Mutating a Nanobody Against a Transglycosylase SLT Domain

The starting design was a 116-residue nanobody, set by all three CDR loops and part of its framework against a transglycosylase SLT domain-containing protein from Devosiaceae.

Target sequence: MTPAQRSVVWQNLFIALTRFESNYIPTVSFNETDFDPRLVERNGDPVISRGLLQISIGSANGYMCRIEDAQQLHDPETNLRCAVRIASRWVQRDGVITGGTAGAWRGMARYWSPFRRDDSRNSIMQSVRSSPGC

Starting nanobody: EVQLVESGGGLVQAGGSLRLFCAASGFTVGDYFMAWLRQAPGKRREWVALITPFDTTEYADSVKDRFTISRDNAKNTVSLQMNSLKPEDTAIYFCAREYRGAYDLWGQGTQVTVSS

In silico complex, binder last:
């Protein structure tokens, strides 16, 4: 696969994932702590998943995305850049885009729940397999 | 079943050292962000240190340069070396696993008491 073909595959992958996470709406947020009150940021704030790929500031900075203000995750470029960093770290480590099962997820399934359900995972991967050069 | 069990707590004089251990079962510690948190009486639980699956570490400012988090993949343990202990470090220390952006598994904690 050429570098241009790999770039298209990654673009289609994130386009498909973004539909499931936020329906392409960069201003959406979800309060994880309202769902599970045990979940708190390092400073005690609620855990809020934000933006296109539904990233929280604590997890973003665990992946060294260098987010100073949680509201920056609503900027599409900032959110996507961090999502690519997260995906790249796991895909490089695990050697797969997605894989595994409950308790032992691999690749992008470690971070994003659409890869953990057969219907959404198959939809995302079908979009990737339909990419030119695949 | 998945489980975290902390050990190594106790009473220590100010300026002393202590090493905490966190033994994991049912999962591999190297696959997760693993953290130490602590809670002093009457205070909110605070984050202390983090080790990532990518072998990077982070520390709260209050413990930086005094505490060291490490991981032993062969023993499936995480540890916290605590040097130059102060009375302010007195707390229950918890080991936690981070999964999907949140702490989803906690130990029962181990008491550390630093006397002046």
């Amino acid at each position: 696969m050429t570098p241009a073909q790999r770039s298209v595959v990654w673009q289609n992958l994130f386009i498909a994932l973004t539909r499931f996470e936020s329906n392409y709406i960069p201003t959406v947020s979800f309060n994880e702590t309202d769902f599970d009150p045990r979940l708190v940021e390092r400073n005690g704030d609620p855990v809020i998943s934000r933006g296109l790929l539904q990233i929280s500031i604590g997890s973003a900075n665990g992946y060294m995305c260098r987010i100073e203000d949680a509201q920056q995750l609503h900027d599409p470029e900032t959110n996507l850049r961090c999502a690519v960093r997260i995906a790249s770290r796991w895909v490089q480590r695990d050697g797969v885009i997605t894989g595994g099962t409950a308790g032992a997820w691999r690749g992008m399934a470690r971070y994003w729940s659409p890869f953990r359900r057969d219907d959404s995972r198959n939809s995302i991967m079908q979009s990737v397999r339909s990419s030119p050069g695949c | 079943e998945v489980q975290l069990v902390e050990s190594g707590g106790g009473l220590v004089q100010a300026g002393g050292s202590l090493r905490l251990f966190c033994a994991a079962s049912g999962f591999t510690v190297g696959d997760y962000f693993m953290a130490w948190l602590r809670q002093a009486p009457g205070k909110r639980r605070e984050w202390v240190a983090l080790i990532t699956p990518f072998d990077t570490t982070e520390y709260a400012d209050s413990v930086k340069d005094r505490f060291t988090i490490s991981r032993d993949n062969a023993k499936n343990t995480v540890s916290l070396q605590m040097n130059s202990l102060k009375p302010e470090d007195t707390a229950i220390y918890f080991c936690a696993r981070e999964y999907r952006g949140a702490y989803d598994l906690w130990g029962q904690g181990t008491q550390v008491t630093v006397s002046s």

Residues are numbered sequentially along each chain, not by an antibody scheme. All structures and binding changes described here were computed, not measured.

In CDR1, the binder's D31 formed salt bridges with target R93 and R110, while F33 lay against target G62 and Y63. In CDR2, P53 and F54 met a helical patch around target W90. A target loop offered R42 to the binder's W47 and E58, and L39 to A102 in CDR3. Each candidate was made from, and compared with, the best design up to that point, called the reference.

The model suggested that P53N, in CDR2, left affinity lower than before. Proline had rested on target W90, whereas the asparagine candidate could not be placed reliably. The proline ring may both stiffen the loop and suit the tryptophan surface better than a polar amide.

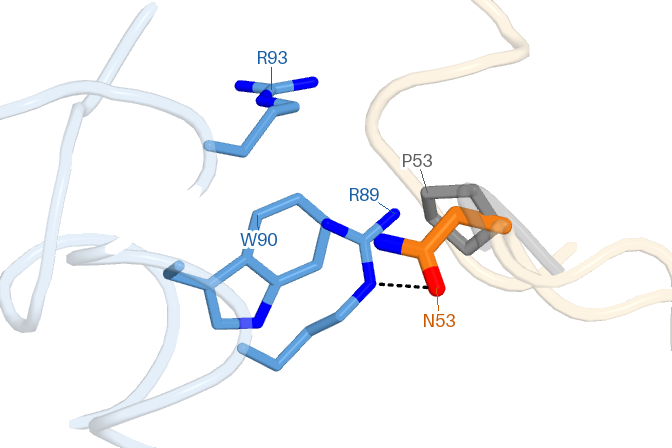
P53N near target R89, W90 and R93, with the old side chain gray, the new one orange and target residues blue. Throughout, dashed lines are the polar contacts of just the one model drawn; the description keeps to bonds found in a majority of the models.

The predicted effect of D31K on binding was negative. Besides its salt bridges, the aspartate had leaned against target R110 and made a backbone hydrogen bond with it. No dependable pose emerged with lysine, plausibly because a positive charge now faced the arginines.

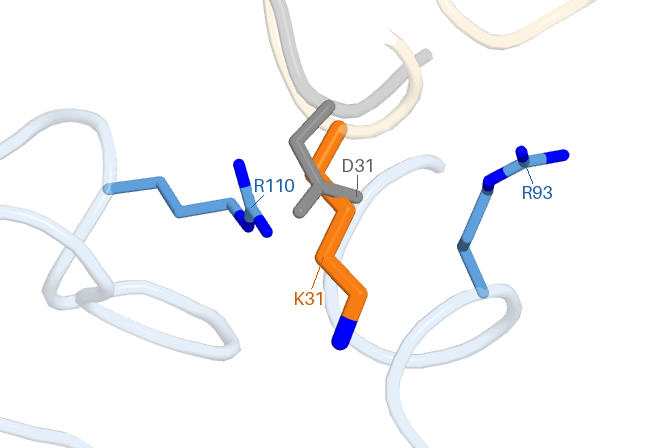
D31K with target R93 and R110.

Carrying L50T in CDR2, the binder was expected to bind more readily. Leucine and threonine each only grazed target R42, so the contacts did not explain the gain, though a smaller, polar neighbor might suit an arginine. This candidate became the reference.

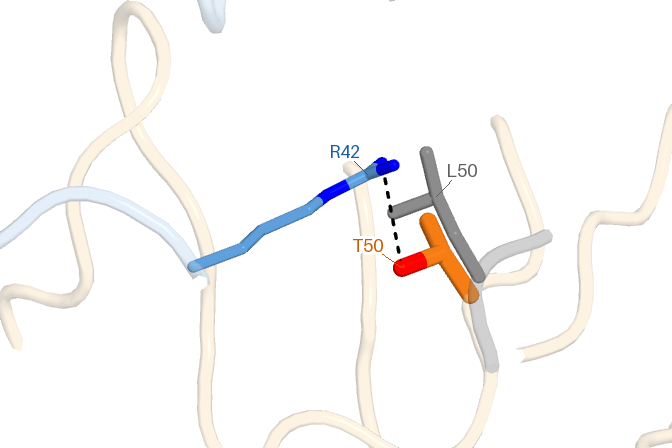
L50T beside target R42.

The affinity of the Y103I candidate was predicted to rise above that of the reference. Like tyrosine, isoleucine lay against target R42, but its backbone also formed a hydrogen bond with that of target V40, and the binder's E98 gained a salt bridge to R42. Removing the bulky ring may have let CDR3 settle closer to the target loop. The mutation was kept.

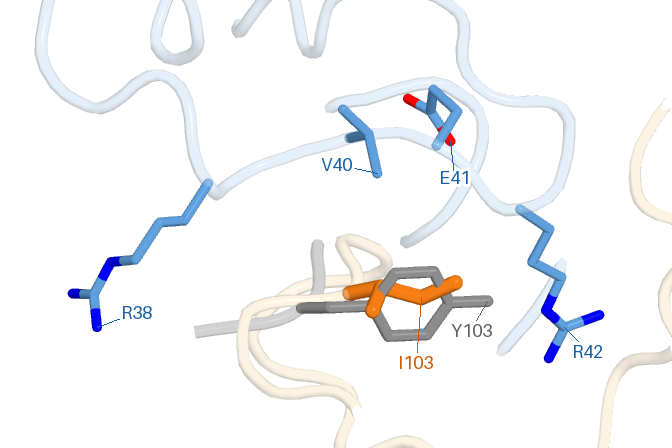
Y103I with target R38, V40, E41 and R42.

With A102K, the binder gripped the target worse in the model. Alanine had sat against target L39 and V47. Lysine preserved those contacts and reached target E32 to form a salt bridge, but the cost of fitting a long side chain here apparently outweighed the new pairing.

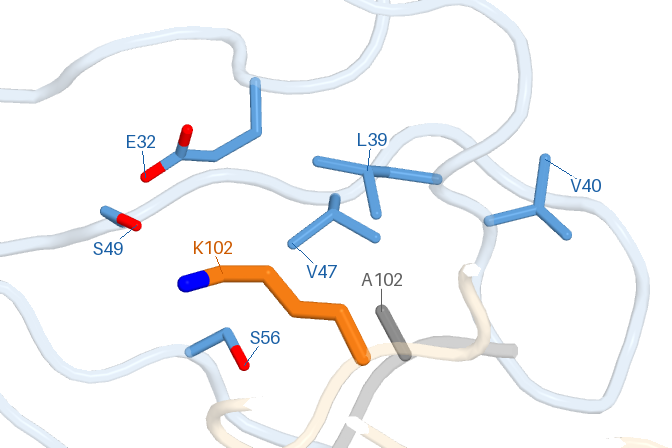
A102K among target E32, L39, V40, V47, S49 and S56.

Next came T50D, whose computed binding was far weaker than that of the reference. By this stage, T50 was hydrogen-bonded to target R42. Aspartate replaced that bond with a salt bridge, and the binder's R100 gained one with target E32, so the contacts alone looked favorable. Possibly another carboxylate was costly to bury near the binder's E58 and E98, which also served R42.

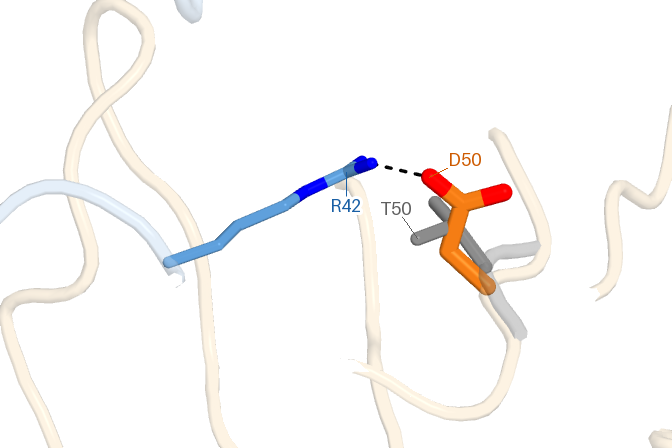
T50D beside target R42.

The model suggested that A102M lowered affinity. Methionine retained alanine's contacts with target L39 and V47 and extended to target E32, while the binder's D31 no longer leaned against target R110. Since methionine is uncharged, size seemed a likelier problem at this position than charge.

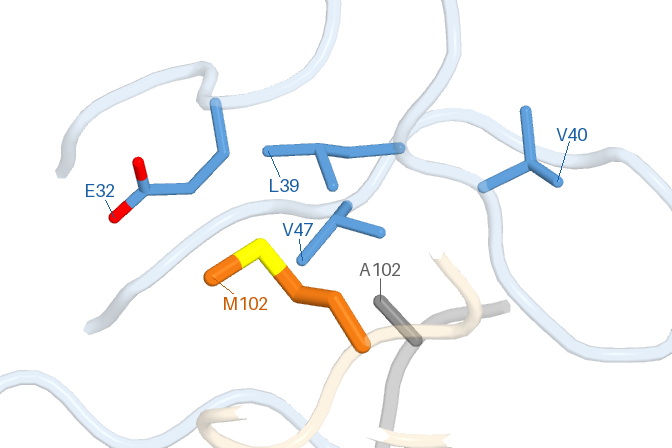
A102M with target E32, L39, V40 and V47.

The predicted effect of F54R was strongly negative. Phenylalanine had nestled among target Y63, R89, W90 and R93, and the arginine candidate had no trustworthy pose. Aromatic rings and the flanks of arginines make good surroundings for a phenyl group, whereas an incoming positive charge would probably be repelled.

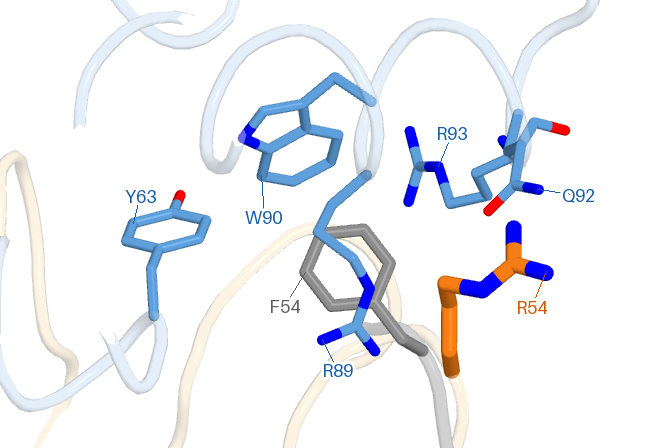
F54R, laid onto the earlier design's pose, with target Y63, R89, W90, Q92 and R93.

Carrying A102Q, the binder was expected to bind less readily. Glutamine kept alanine's contact with target V47 but not with L39. It formed a hydrogen bond to target S56, while the backbone of the binder's R100 lost its own bond to that serine, suggesting that the larger residue merely traded interactions.

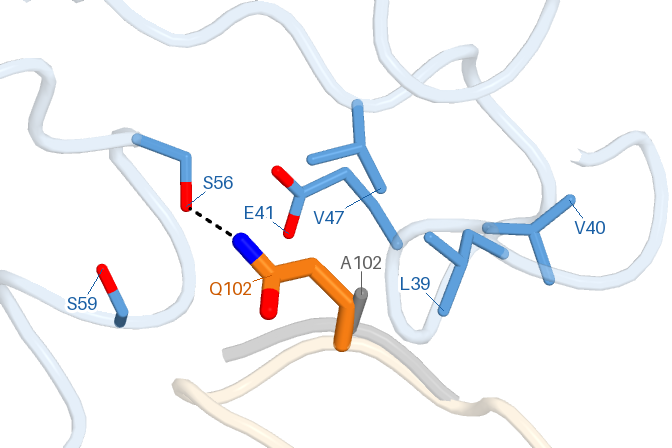
A102Q with target L39, V40, E41, V47, S56 and S59.

The affinity of the F33W candidate was predicted to sink far below that of the reference. Tryptophan covered target G62 and Y63, as phenylalanine had, and also reached W90. However, the binder's D31 stopped leaning against target R110, and its R100 lost the backbone hydrogen bond to target S56. The larger ring may have wedged the surfaces apart.

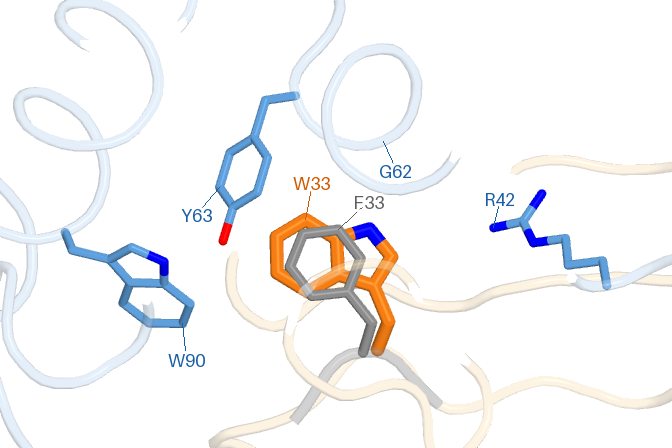
F33W with target R42, G62, Y63 and W90.

With T50G, the modelled grip on the target was worse. Threonine's hydrogen bond to target R42 disappeared, and glycine made no lasting contact in its place. Smallness alone therefore seemed insufficient at this position.

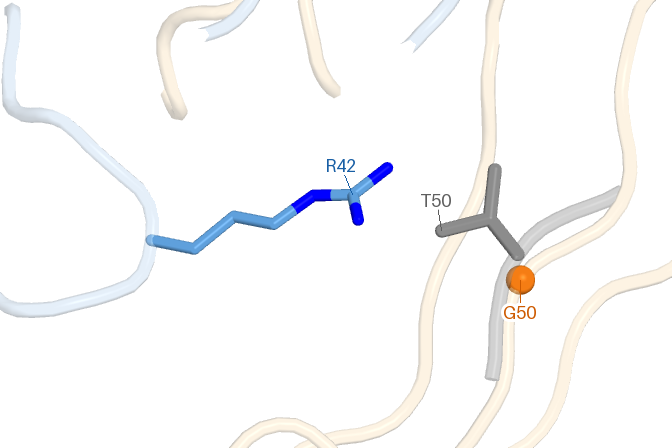
T50G near target R42.

For A102G, computed binding was stronger than that of the reference. Where alanine had pressed against target L39 and V47, glycine only brushed L39, V40, E41 and V47. Together with the lysine, methionine and glutamine results, this suggested a tight spot where even a methyl group was a burden, although backbone flexibility may also have helped. The candidate became the reference.

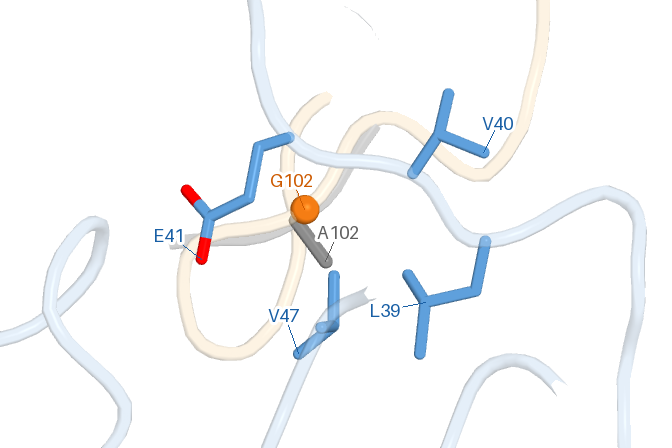
A102G with target L39, V40, E41 and V47.

The model suggested that E58S, in CDR2, left affinity higher than before. The glutamate's salt bridge to target R42 was lost and serine found no stable partner, but the binder's D104 came to rest against target L39. With E98 available to pair with R42, the glutamate at 58 may have been dispensable. This mutation was carried forward.

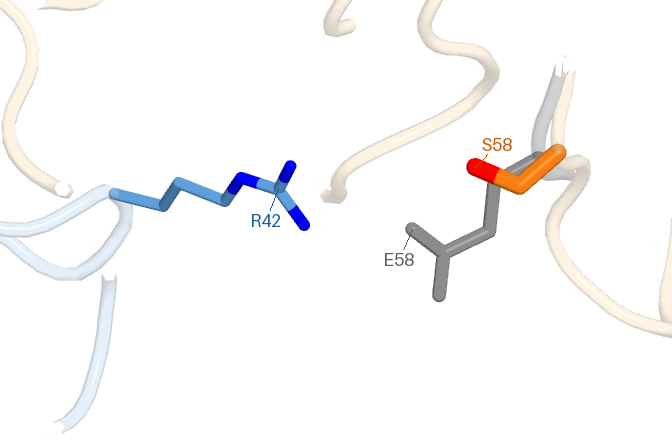
E58S near target R42.

The predicted effect of T50S was neutral. Serine made the same hydrogen bond to target R42 as threonine, which suggested that the hydroxyl mattered more than the methyl group. The reference retained threonine.

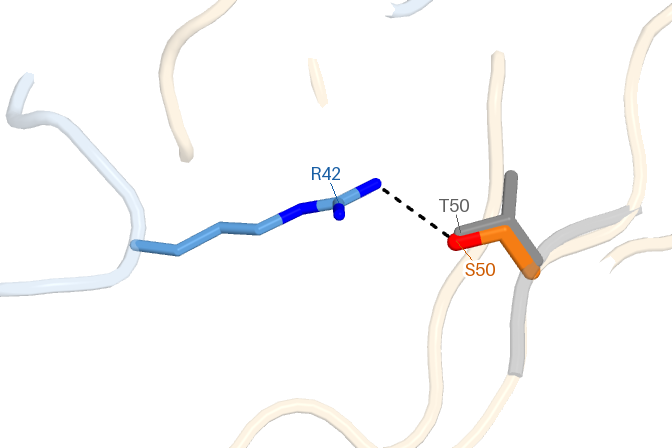
T50S beside target R42.

Carrying I103L, the binder was expected to bind less readily. Leucine preserved both the backbone hydrogen bond to target V40 and the contact with R42. Nearby, however, the binder's R100 lost hydrogen bonds to target S49, S59 and Y111. Isoleucine branches closer to the backbone than leucine does, and may have held CDR3 in a more suitable shape.

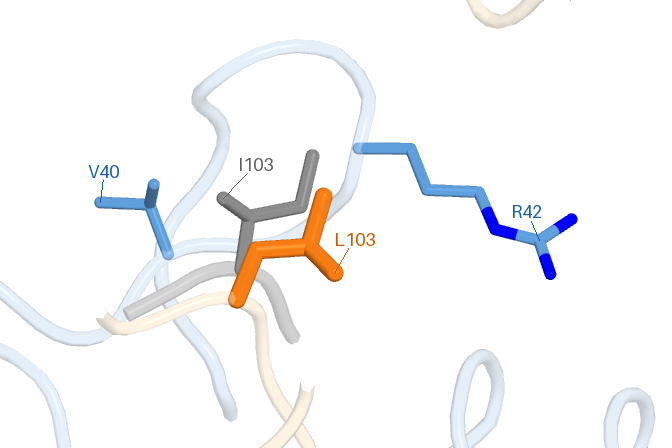
I103L with target V40 and R42.

The best design overall combined L50T, E58S, A102G and Y103I. It was predicted to bind far better than the starting nanobody, and its interface was modelled with confidence.

Final nanobody: EVQLVESGGGLVQAGGSLRLFCAASGFTVGDYFMAWLRQAPGKRREWVATITPFDTTSYADSVKDRFTISRDNAKNTVSLQMNSLKPEDTAIYFCAREYRGGIDLWGQGTQVTVSS

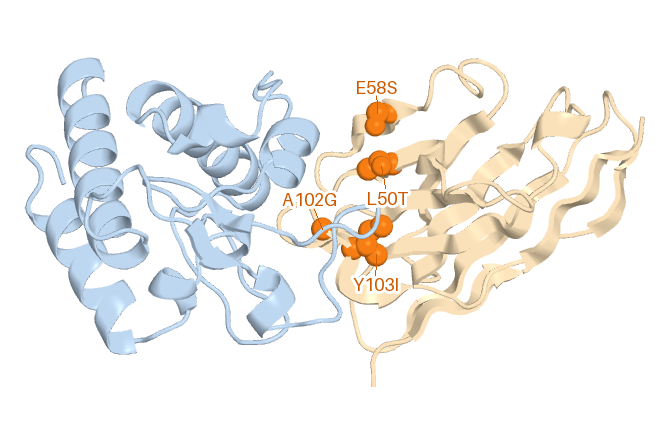
The whole final complex, with the target pale blue, the binder pale orange and side chains that differ from the start as orange spheres.

On the target's helical surface, the predictions favored an acidic residue at binder position 31, facing target R93 and, in the final pose, R106. They favored proline at 53 against target W90, phenylalanine at 54 in the aromatic and arginine-lined patch, and phenylalanine rather than tryptophan at 33. Around target R42, they favored a small hydroxyl side chain at binder position 50, serine over glutamate at 58, and isoleucine at 103, with the binder's E98 supplying the salt bridge. Glycine did best at 102. The binder's R100, never itself mutated, appeared to anchor CDR3 through a salt bridge to target E32 and a web of hydrogen bonds.

The predictions argued against positive charges at binder positions 31 and 54, aspartate or glycine at 50, and added bulk at 33 or 102. In this tightly fitted interface, they favored preserving the fit of neighboring residues over gaining an extra contact.